The binder covers a patch of helices, strands and, above all, loops on a glyoxalase family protein from Rhodococcus opacus. The patch mixes aromatic side chains and prolines with polar and charged groups.

Target: MRVKGGNIVAVVFDRTVVLAWNKQHSAQFFSRIFGLAPPRQVGAAVEVTLAGGVSLEFVEPPGEFTPAFYGFSVGTDDFDAIVARVREELVPFWADSQHCTPQQVASSGAGRVLYLDDPAGHLLAVVSRLPPRR

Starting binder, a 93-residue minibinder: MKSNEEILEIARKEEIVKLLEKKGAVLKIAPEAPLLDKKGKERNFKAVYVYPGKSFKLLGETRGVLLAALAFDPETGELEYQYDAQPIDYLVR

The predicted pose of the binder on its target:
Amino acid sequence: MRVKGGNIVAVVFDRTVVLAWNKQHSAQFFSRIFGLAPPRQVGAAVEVTLAGGVSLEFVEPPGEFTPAFYGFSVGTDDFDAIVARVREELVPFWADSQHCTPQQVASSGAGRVLYLDDPAGHLLAVVSRLPPRR
Amino acid sequence: MKSNEEILEIARKEEIVKLLEKKGAVLKIAPEAPLLDKKGKERNFKAVYVYPGKSFKLLGETRGVLLAALAFDPETGELEYQYDAQPIDYLVR
Repeated sequence: MRVKGGNIVAVVFDRTVVLAWNKQHSAQFFSRIFGLAPPRQVGAAVEVTLAGGVSLEFVEPPGEFTPAFYGFSVGTDDFDAIVARVREELVPFWADSQHCTPQQVASSGAGRVLYLDDPAGHLLAVVSRLPPRR
Repeated sequence: MKSNEEILEIARKEEIVKLLEKKGAVLKIAPEAPLLDKKGKERNFKAVYVYPGKSFKLLGETRGVLLAALAFDPETGELEYQYDAQPIDYLVR
């Protein structure tokens, strides 16, 4: 019997900490933008759950922190829903990570992308359809 | 059609902008931001984004954090929408 497709190890991303200066506000922003279940308190963190059970744990660290980058992949219908929501609620978003082209989406190969900032200054990229592997 | 400088001056008269500038916020303008107007029709607005300046500090002292965004009709100068990116009562302390 041969193992095919390199499917020997299944590693899944389970959870990460997202730093915030106001964890409740940041978690509510994520839940609203992505249309997720309301945030809930989990110990000292506020938690938002993504598809597949992946957890974002919002915490308030002491002192300053460096903004991070978070990329999210969604299906075409979910991307349309996110775009409609950010346009309707007038949430700032851009076609590029440098904030040059406001309130627009960009093409990324056969898909689309938009960028926005969360309340803590983290850069969020939302992508529909990953580019073909080359 | 109003210039970016005219729109910035109009924005500075808004109460939220006055409050935030007094605390050291800075303004940035995007001269073309396509938005849906109140009739659901897409048009370009001038968008004014309010960020912390060097002297502006929040809890955690994070710079680059959007504080507010305002969309102005470029022809009339009327404020069409205001987005409060932070809880404002939290910022006024």

Every structure and outcome here is an in silico prediction, with nothing measured. Each mutant changes only the binder and is built on, and compared with, the incumbent, the best design so far.

## Mutant 1

Q: Binder Y83 rests against target L90, V91 and P92, and binder P87 against target H25. Should I prioritize Y83I+P87D for making?

A: No, predicted binding falls, and the model cannot place the mutant with confidence. Losing a broad aromatic face could be responsible, as could swapping a rigid proline for a charge.

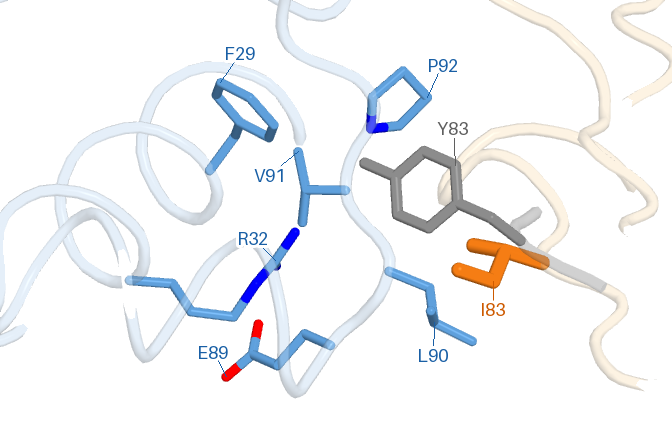
Y83I on the incumbent's pose near target L90, V91 and P92, with the old side chain gray, the new one orange and target residues blue. These views use one predicted model apiece and draw its polar contacts as dashes; only those that persist from model to model count as bonds in the text.

## Mutant 2

Q: Binder T62 only grazes target A120. Does T62Y make the binder less sticky?

A: Yes, it is predicted to be less sticky, and no reliable bound structure emerges. Tyrosine may be too bulky here, though so faint a starting contact explains little.

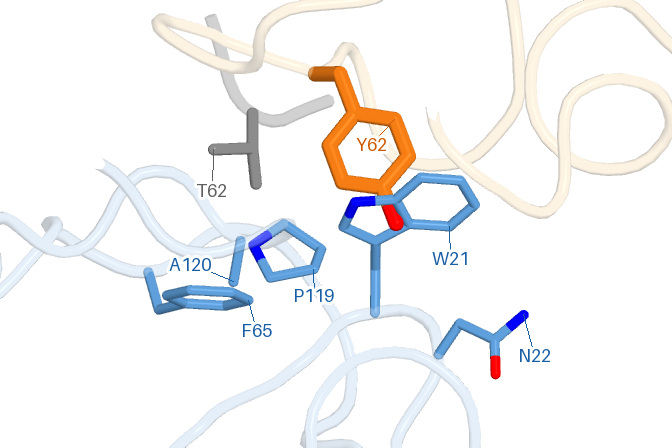
T62Y on the incumbent's pose, with target W21, P119 and A120.

## Mutant 3

Q: Binder E42 forms a salt bridge with target R87. Hypothetically, would E42K make binding worse or better?

A: Worse, the model predicts, and the binding mode becomes uncertain. Lysine puts a positive charge near the arginine, probably turning attraction into repulsion.

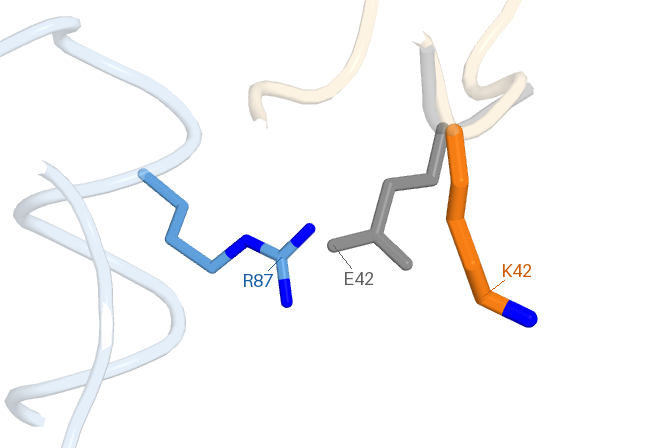
E42K on the incumbent's pose, with target R87.

## Mutant 4

Q: Binder E32, in a loop, brushes target P102. What does E32V do to affinity?

A: It lowers predicted affinity and leaves no dependable placement. The contacts do not explain this, although a branched, nonpolar residue may suit this loop poorly.

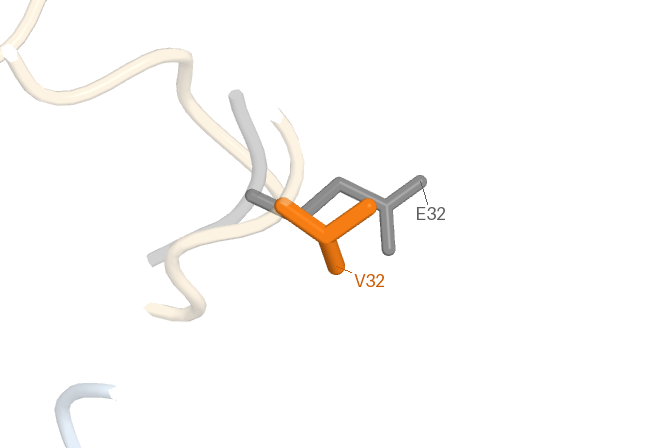
E32V, with no target residue close enough to draw.

## Mutant 5

Q: Binder L35 lies against target Q103. Does L35M deserve priority?

A: Yes, predicted binding rises sharply. M35 keeps the contact with target Q103 and also reaches target L90. Methionine is longer and more flexible than leucine, which likely lets it find this extra nonpolar surface. This mutant becomes the incumbent.

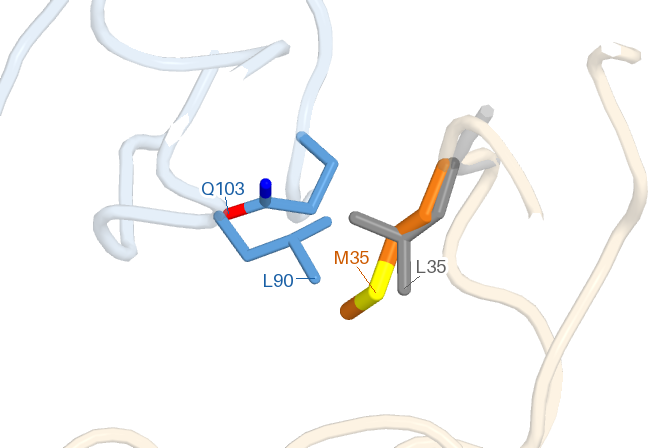
L35M, with target L90 and Q103.

## Mutant 6

Q: Binder E42 pairs with target R87, while binder A69 just reaches target P92. With E42D+A69I, does the binder lose stickiness?

A: Yes, a great deal in the prediction, and it finds no convincing position. Aspartate keeps the charge but may be too short for the salt bridge, while isoleucine may crowd a space that fits alanine. The pair cannot be separated.

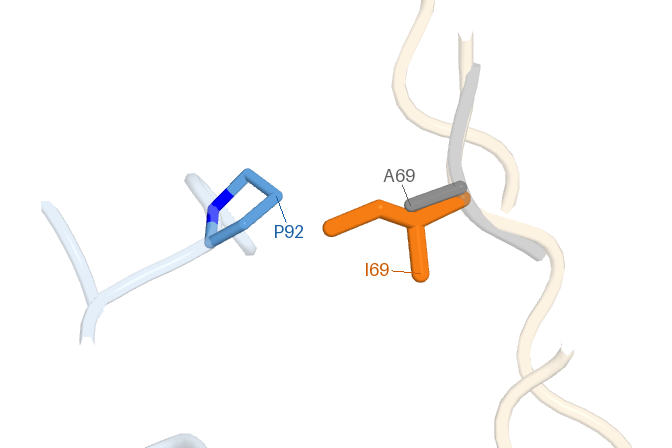
A69I on the incumbent's pose, with target P92.

## Mutant 7

Q: Binder A33 sits against target P102, and binder L36 now skims target L90. Would A33V+L36Y bind worse or better?

A: Much worse by prediction, with no trustworthy complex to inspect. Both changes add bulk to the same strand, and either might disturb its fit.

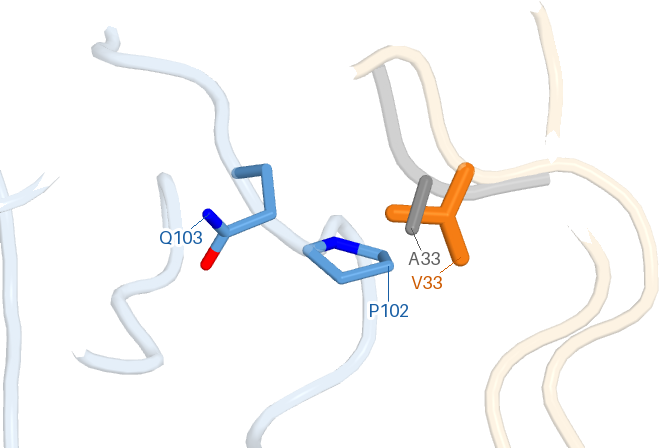
A33V, with target P102 and Q103.

## Mutant 8

Q: Binder Q86 hydrogen-bonds to the backbone of target P119. How does Q86L affect affinity?

A: It raises predicted affinity greatly. L86 gives up the hydrogen bond and nestles against target W21, H25 and P119, whose rings plausibly suit a nonpolar partner better than an amide.

The interface also shifts elsewhere. Binder Y51 gains packing and a hydrogen bond with target H99, and binder K54 forms a salt bridge with target E64. Binder E61 no longer sits near that same acid's like charge, and binder L59 leaves target W21. These shifts may supply part of the gain. Q86L joins L35M in the incumbent.

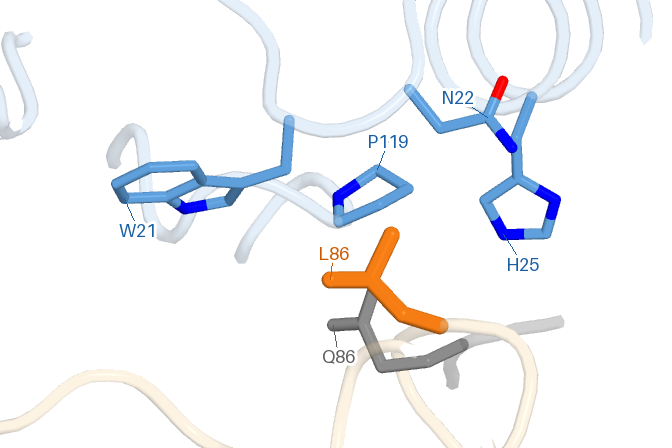
Q86L, with target W21, N22, H25 and P119.

## Mutant 9

Q: Binder Y49 touches target W94 and P102, binder E61 touches target Q98, and binder Y90 touches target W21 and N22. Binder Y81 lies on target L90 and hydrogen-bonds to the backbone of target E89. Should Y49V+E61I+Y81S+Y90L be high on my list?

A: No, predicted binding drops steeply and the docking becomes unreliable. Removing three aromatic rings probably strips away much of the packing, but no single change can be blamed.

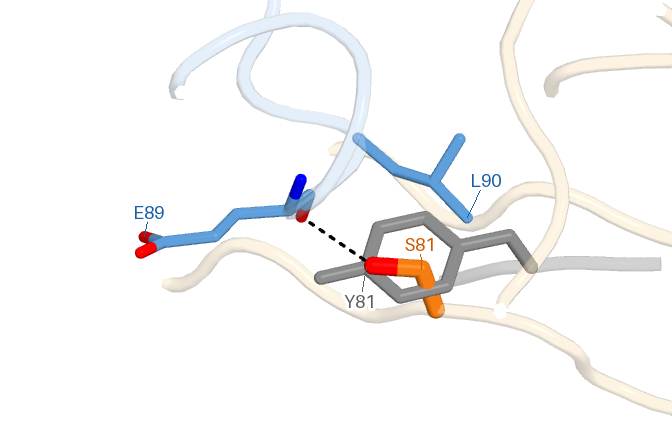
Y81S, with target E89 and L90.

## Mutant 10

Q: Binder F56 covers target T66 and P67, and binder E61 meets target Q98. Is the binder less sticky with F56K+E61D?

A: Yes, far less in the model, which settles on no clear arrangement. Lysine is probably a poor substitute for an aromatic ring against proline, and the shorter aspartate may also contribute.

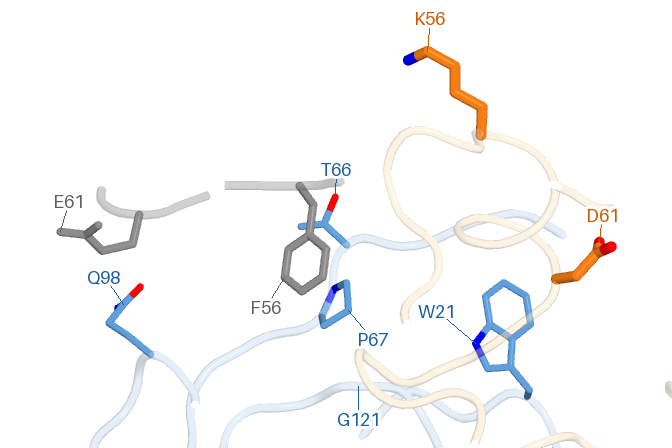
F56K+E61D on the incumbent's pose, with target T66, P67 and Q98.

## Mutant 11

Q: Binder A33 contacts target P102 and binder E61 contacts target Q98, while binder A47 and G64 have no lasting partner. Would A33V+A47V+E61Q+G64R hurt binding or help it?

A: It is predicted to help. V33 spans target P102 and Q103, Q61 stays against target Q98, R64 grazes target H99, and V47 remains off the interface. Binder A30 loses target P102, and binder P34 loses target Q103 and Q104.

Valine's added surface or the neutral amide at 61 may be useful, but neither is tested alone. A33V also appears in mutant 7, so suspicion there shifts toward L36Y, although the backgrounds differ. All four changes are carried forward.

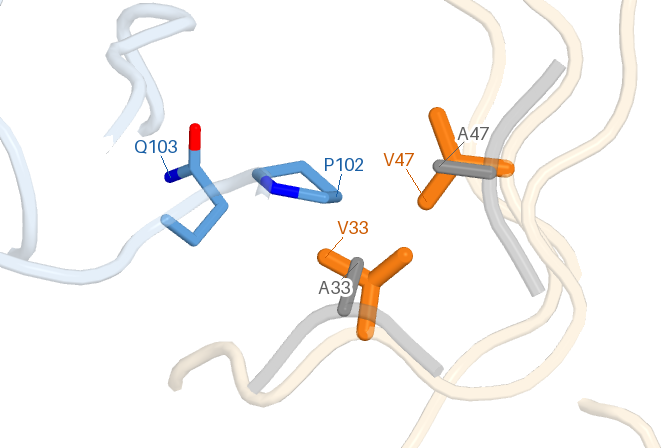
A33V+A47V, with target P102 and Q103.

## Mutant 12

Q: Binder E32 now makes no steady contact with the target. What happens to affinity with E32K?

A: Predicted affinity is about unchanged, and the incumbent stays. K32 finds no partner either. The sign of the charge seems unimportant here, so the earlier loss with valine may reflect its shape or nonpolar character.

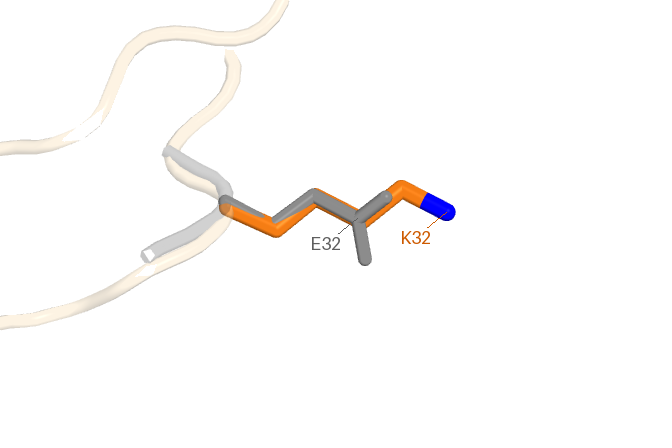
E32K, with no target residue in drawing range.

## Mutant 13

Q: Neither binder P52 nor binder D84 holds a contact with the target. Is P52S+D84F worth prioritizing?

A: Yes, predicted binding rises. Neither new residue settles against the target, though binder P34 regains target Q104. Direct contacts do not explain the gain, which may come from a small adjustment of the binder's own shape. Both changes enter the incumbent.

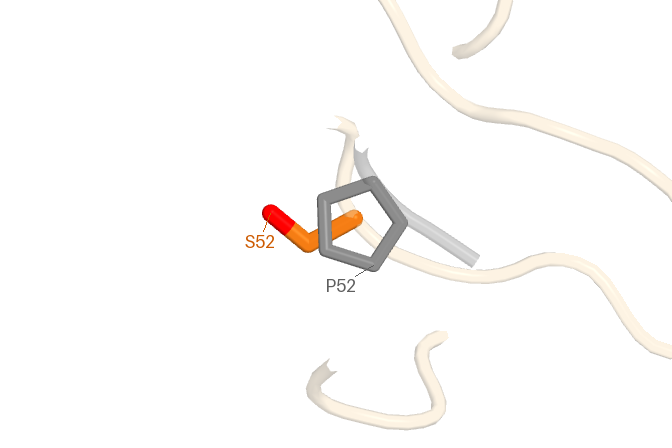
P52S, with no target residue near enough to show.

## Mutant 14

Q: Binder Y83 lies over target V91 and P92, and binder L86 against target W21 and P119. Does Y83N+L86A reduce stickiness?

A: Yes, the mutant is predicted to be less sticky. N83 keeps target P92 and hydrogen-bonds to the backbone of target L90, but loses target V91. A86 only brushes target H25 and P119. Binder A85 also loses its backbone hydrogen bond to target H25, and binder Y90 leaves target N22. One new hydrogen bond apparently cannot repay the contacts lost when both side chains shrink.

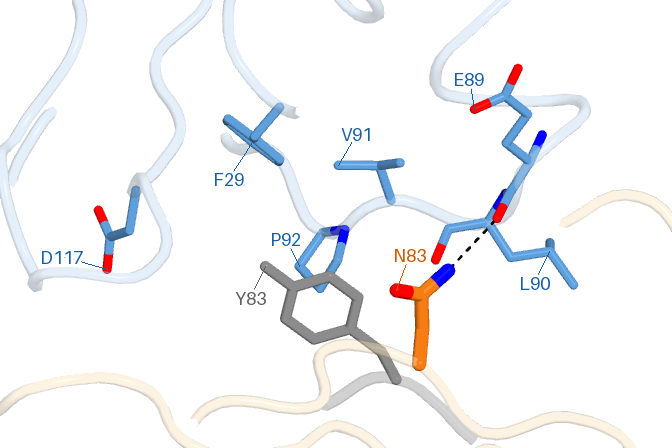
Y83N, with target L90, V91 and P92.

## Mutant 15

Q: Binder L59 now leans on target F69. Would L59I be worse or better at binding?

A: Neither, by prediction, so the incumbent is kept. I59 still meets target F69, although binder L58 loses target L123. Two nonpolar side chains of equal size seem to serve about equally well.

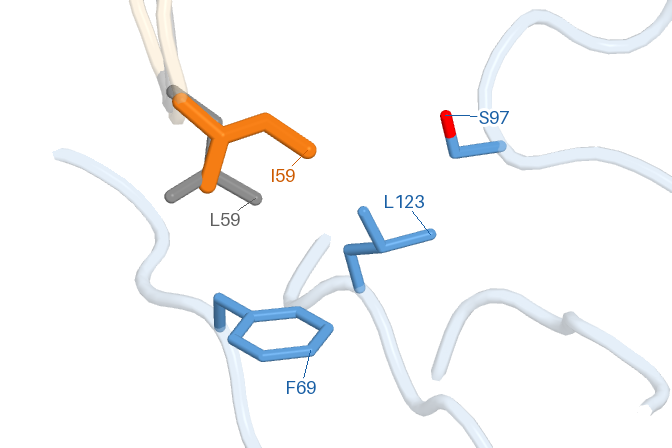
L59I, with target F69, S97 and L123.

## Mutant 16

Q: Binder Y49 rests on target W94, and binder L66 on target P92 and W94. What does Y49H+L66W do to affinity?

A: It lowers predicted affinity. H49 makes only glancing contact with target P92 and W94, while W66 keeps P92 but trades W94 for target D117. Binder P31 and Y83 pick up target P102 and L90, respectively. However, binder P34 and L36 lose target Q104 and R87, and binder Q61 loses a hydrogen bond to target S97. Both changes loosen the hold on target W94, a plausible reason for the decline.

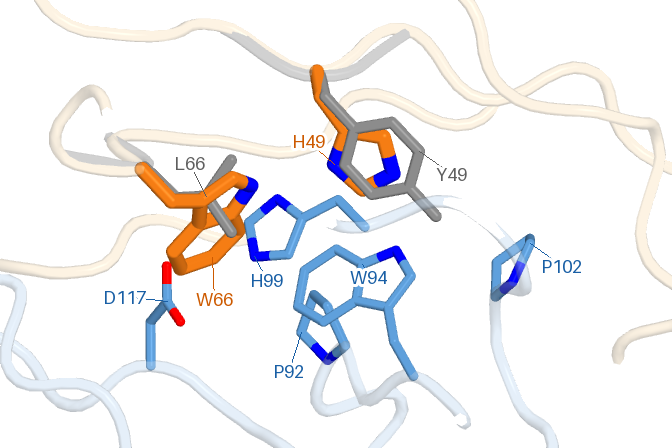
Y49H+L66W, with target P92, W94 and D117.

## Mutant 17

Q: Binder V33 touches target P102 and Q103, while binder L36, V65 and P87 touch target R87, G121 and H25, respectively. Should I prioritize V33W+L36V+V65I+P87F?

A: No, predicted binding falls a long way. W33 adds target P92, but V36 loses steady contact, I65 moves to target P67, and F87 leaves target H25 for W21, P119 and A120. Binder P31 gains target C100, and binder Y49 hydrogen-bonds to target W94. Meanwhile, binder P34, M35 and Q61 lose their links to target Q104, L90 and S97. The large rings may create new contacts by displacing better ones, though the four changes are not tested separately.

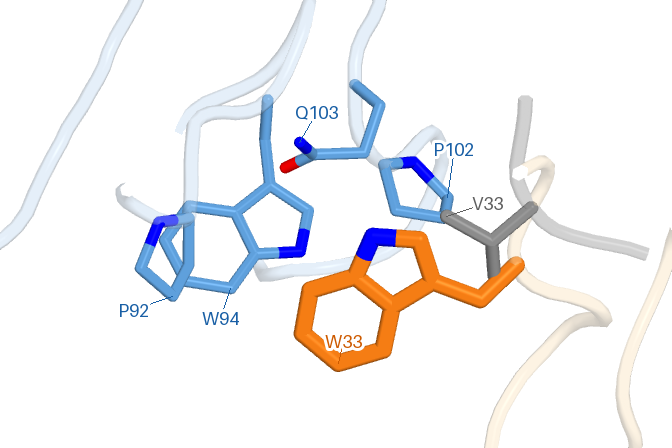
V33W, with target P92, W94, P102 and Q103.

## What the predictions favor

The best design overall is mutant 13, which carries A33V+L35M+A47V+P52S+E61Q+G64R+D84F+Q86L. It is predicted to bind far better than the start, with a confidently modelled interface.

Final binder: MKSNEEILEIARKEEIVKLLEKKGAVLKIAPEVPMLDKKGKERNFKVVYVYSGKSFKLLGQTRRVLLAALAFDPETGELEYQYFALPIDYLVR

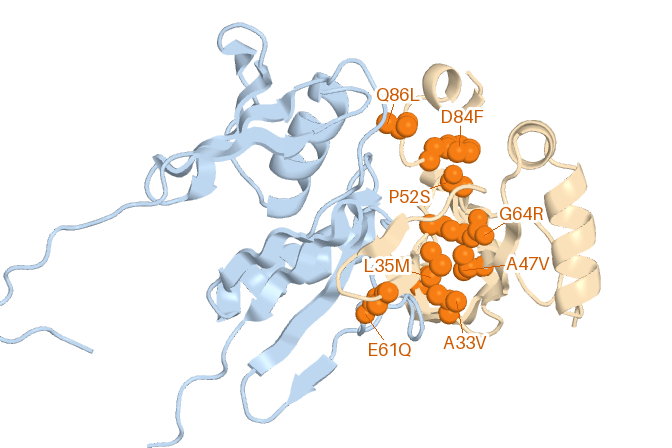
The final complex, with the target pale blue, the binder pale orange and side chains that differ from the start as orange spheres.

The predictions most clearly favor two nonpolar side chains, each supported by a single change: a flexible methionine at binder 35, reaching target L90, and a leucine at binder 86, against target W21 and P119.

Around these, the modelled interface uses binder aromatics: Y49 on target W94, F56 on target T66 and P67, Y81 and Y83 along target L90 to P92, and Y90 on target W21 and N22. Compact nonpolar residues fill in at binder 33, 36, 58, 65, 66 and 87, and binder 59 accepts leucine or isoleucine. Polar links join binder Y51 to target H99, binder K54 to target E64, binder Q61 to target S97, and binder R63 to target D117.

The predictions argue against lysine at binder 42, valine at 32 and tyrosine at 62. With less certainty, because the changes come in groups, they also discourage replacing the interface aromatics with smaller or charged residues, shrinking L86, or putting large rings at binder 33, 36, 66 or 87.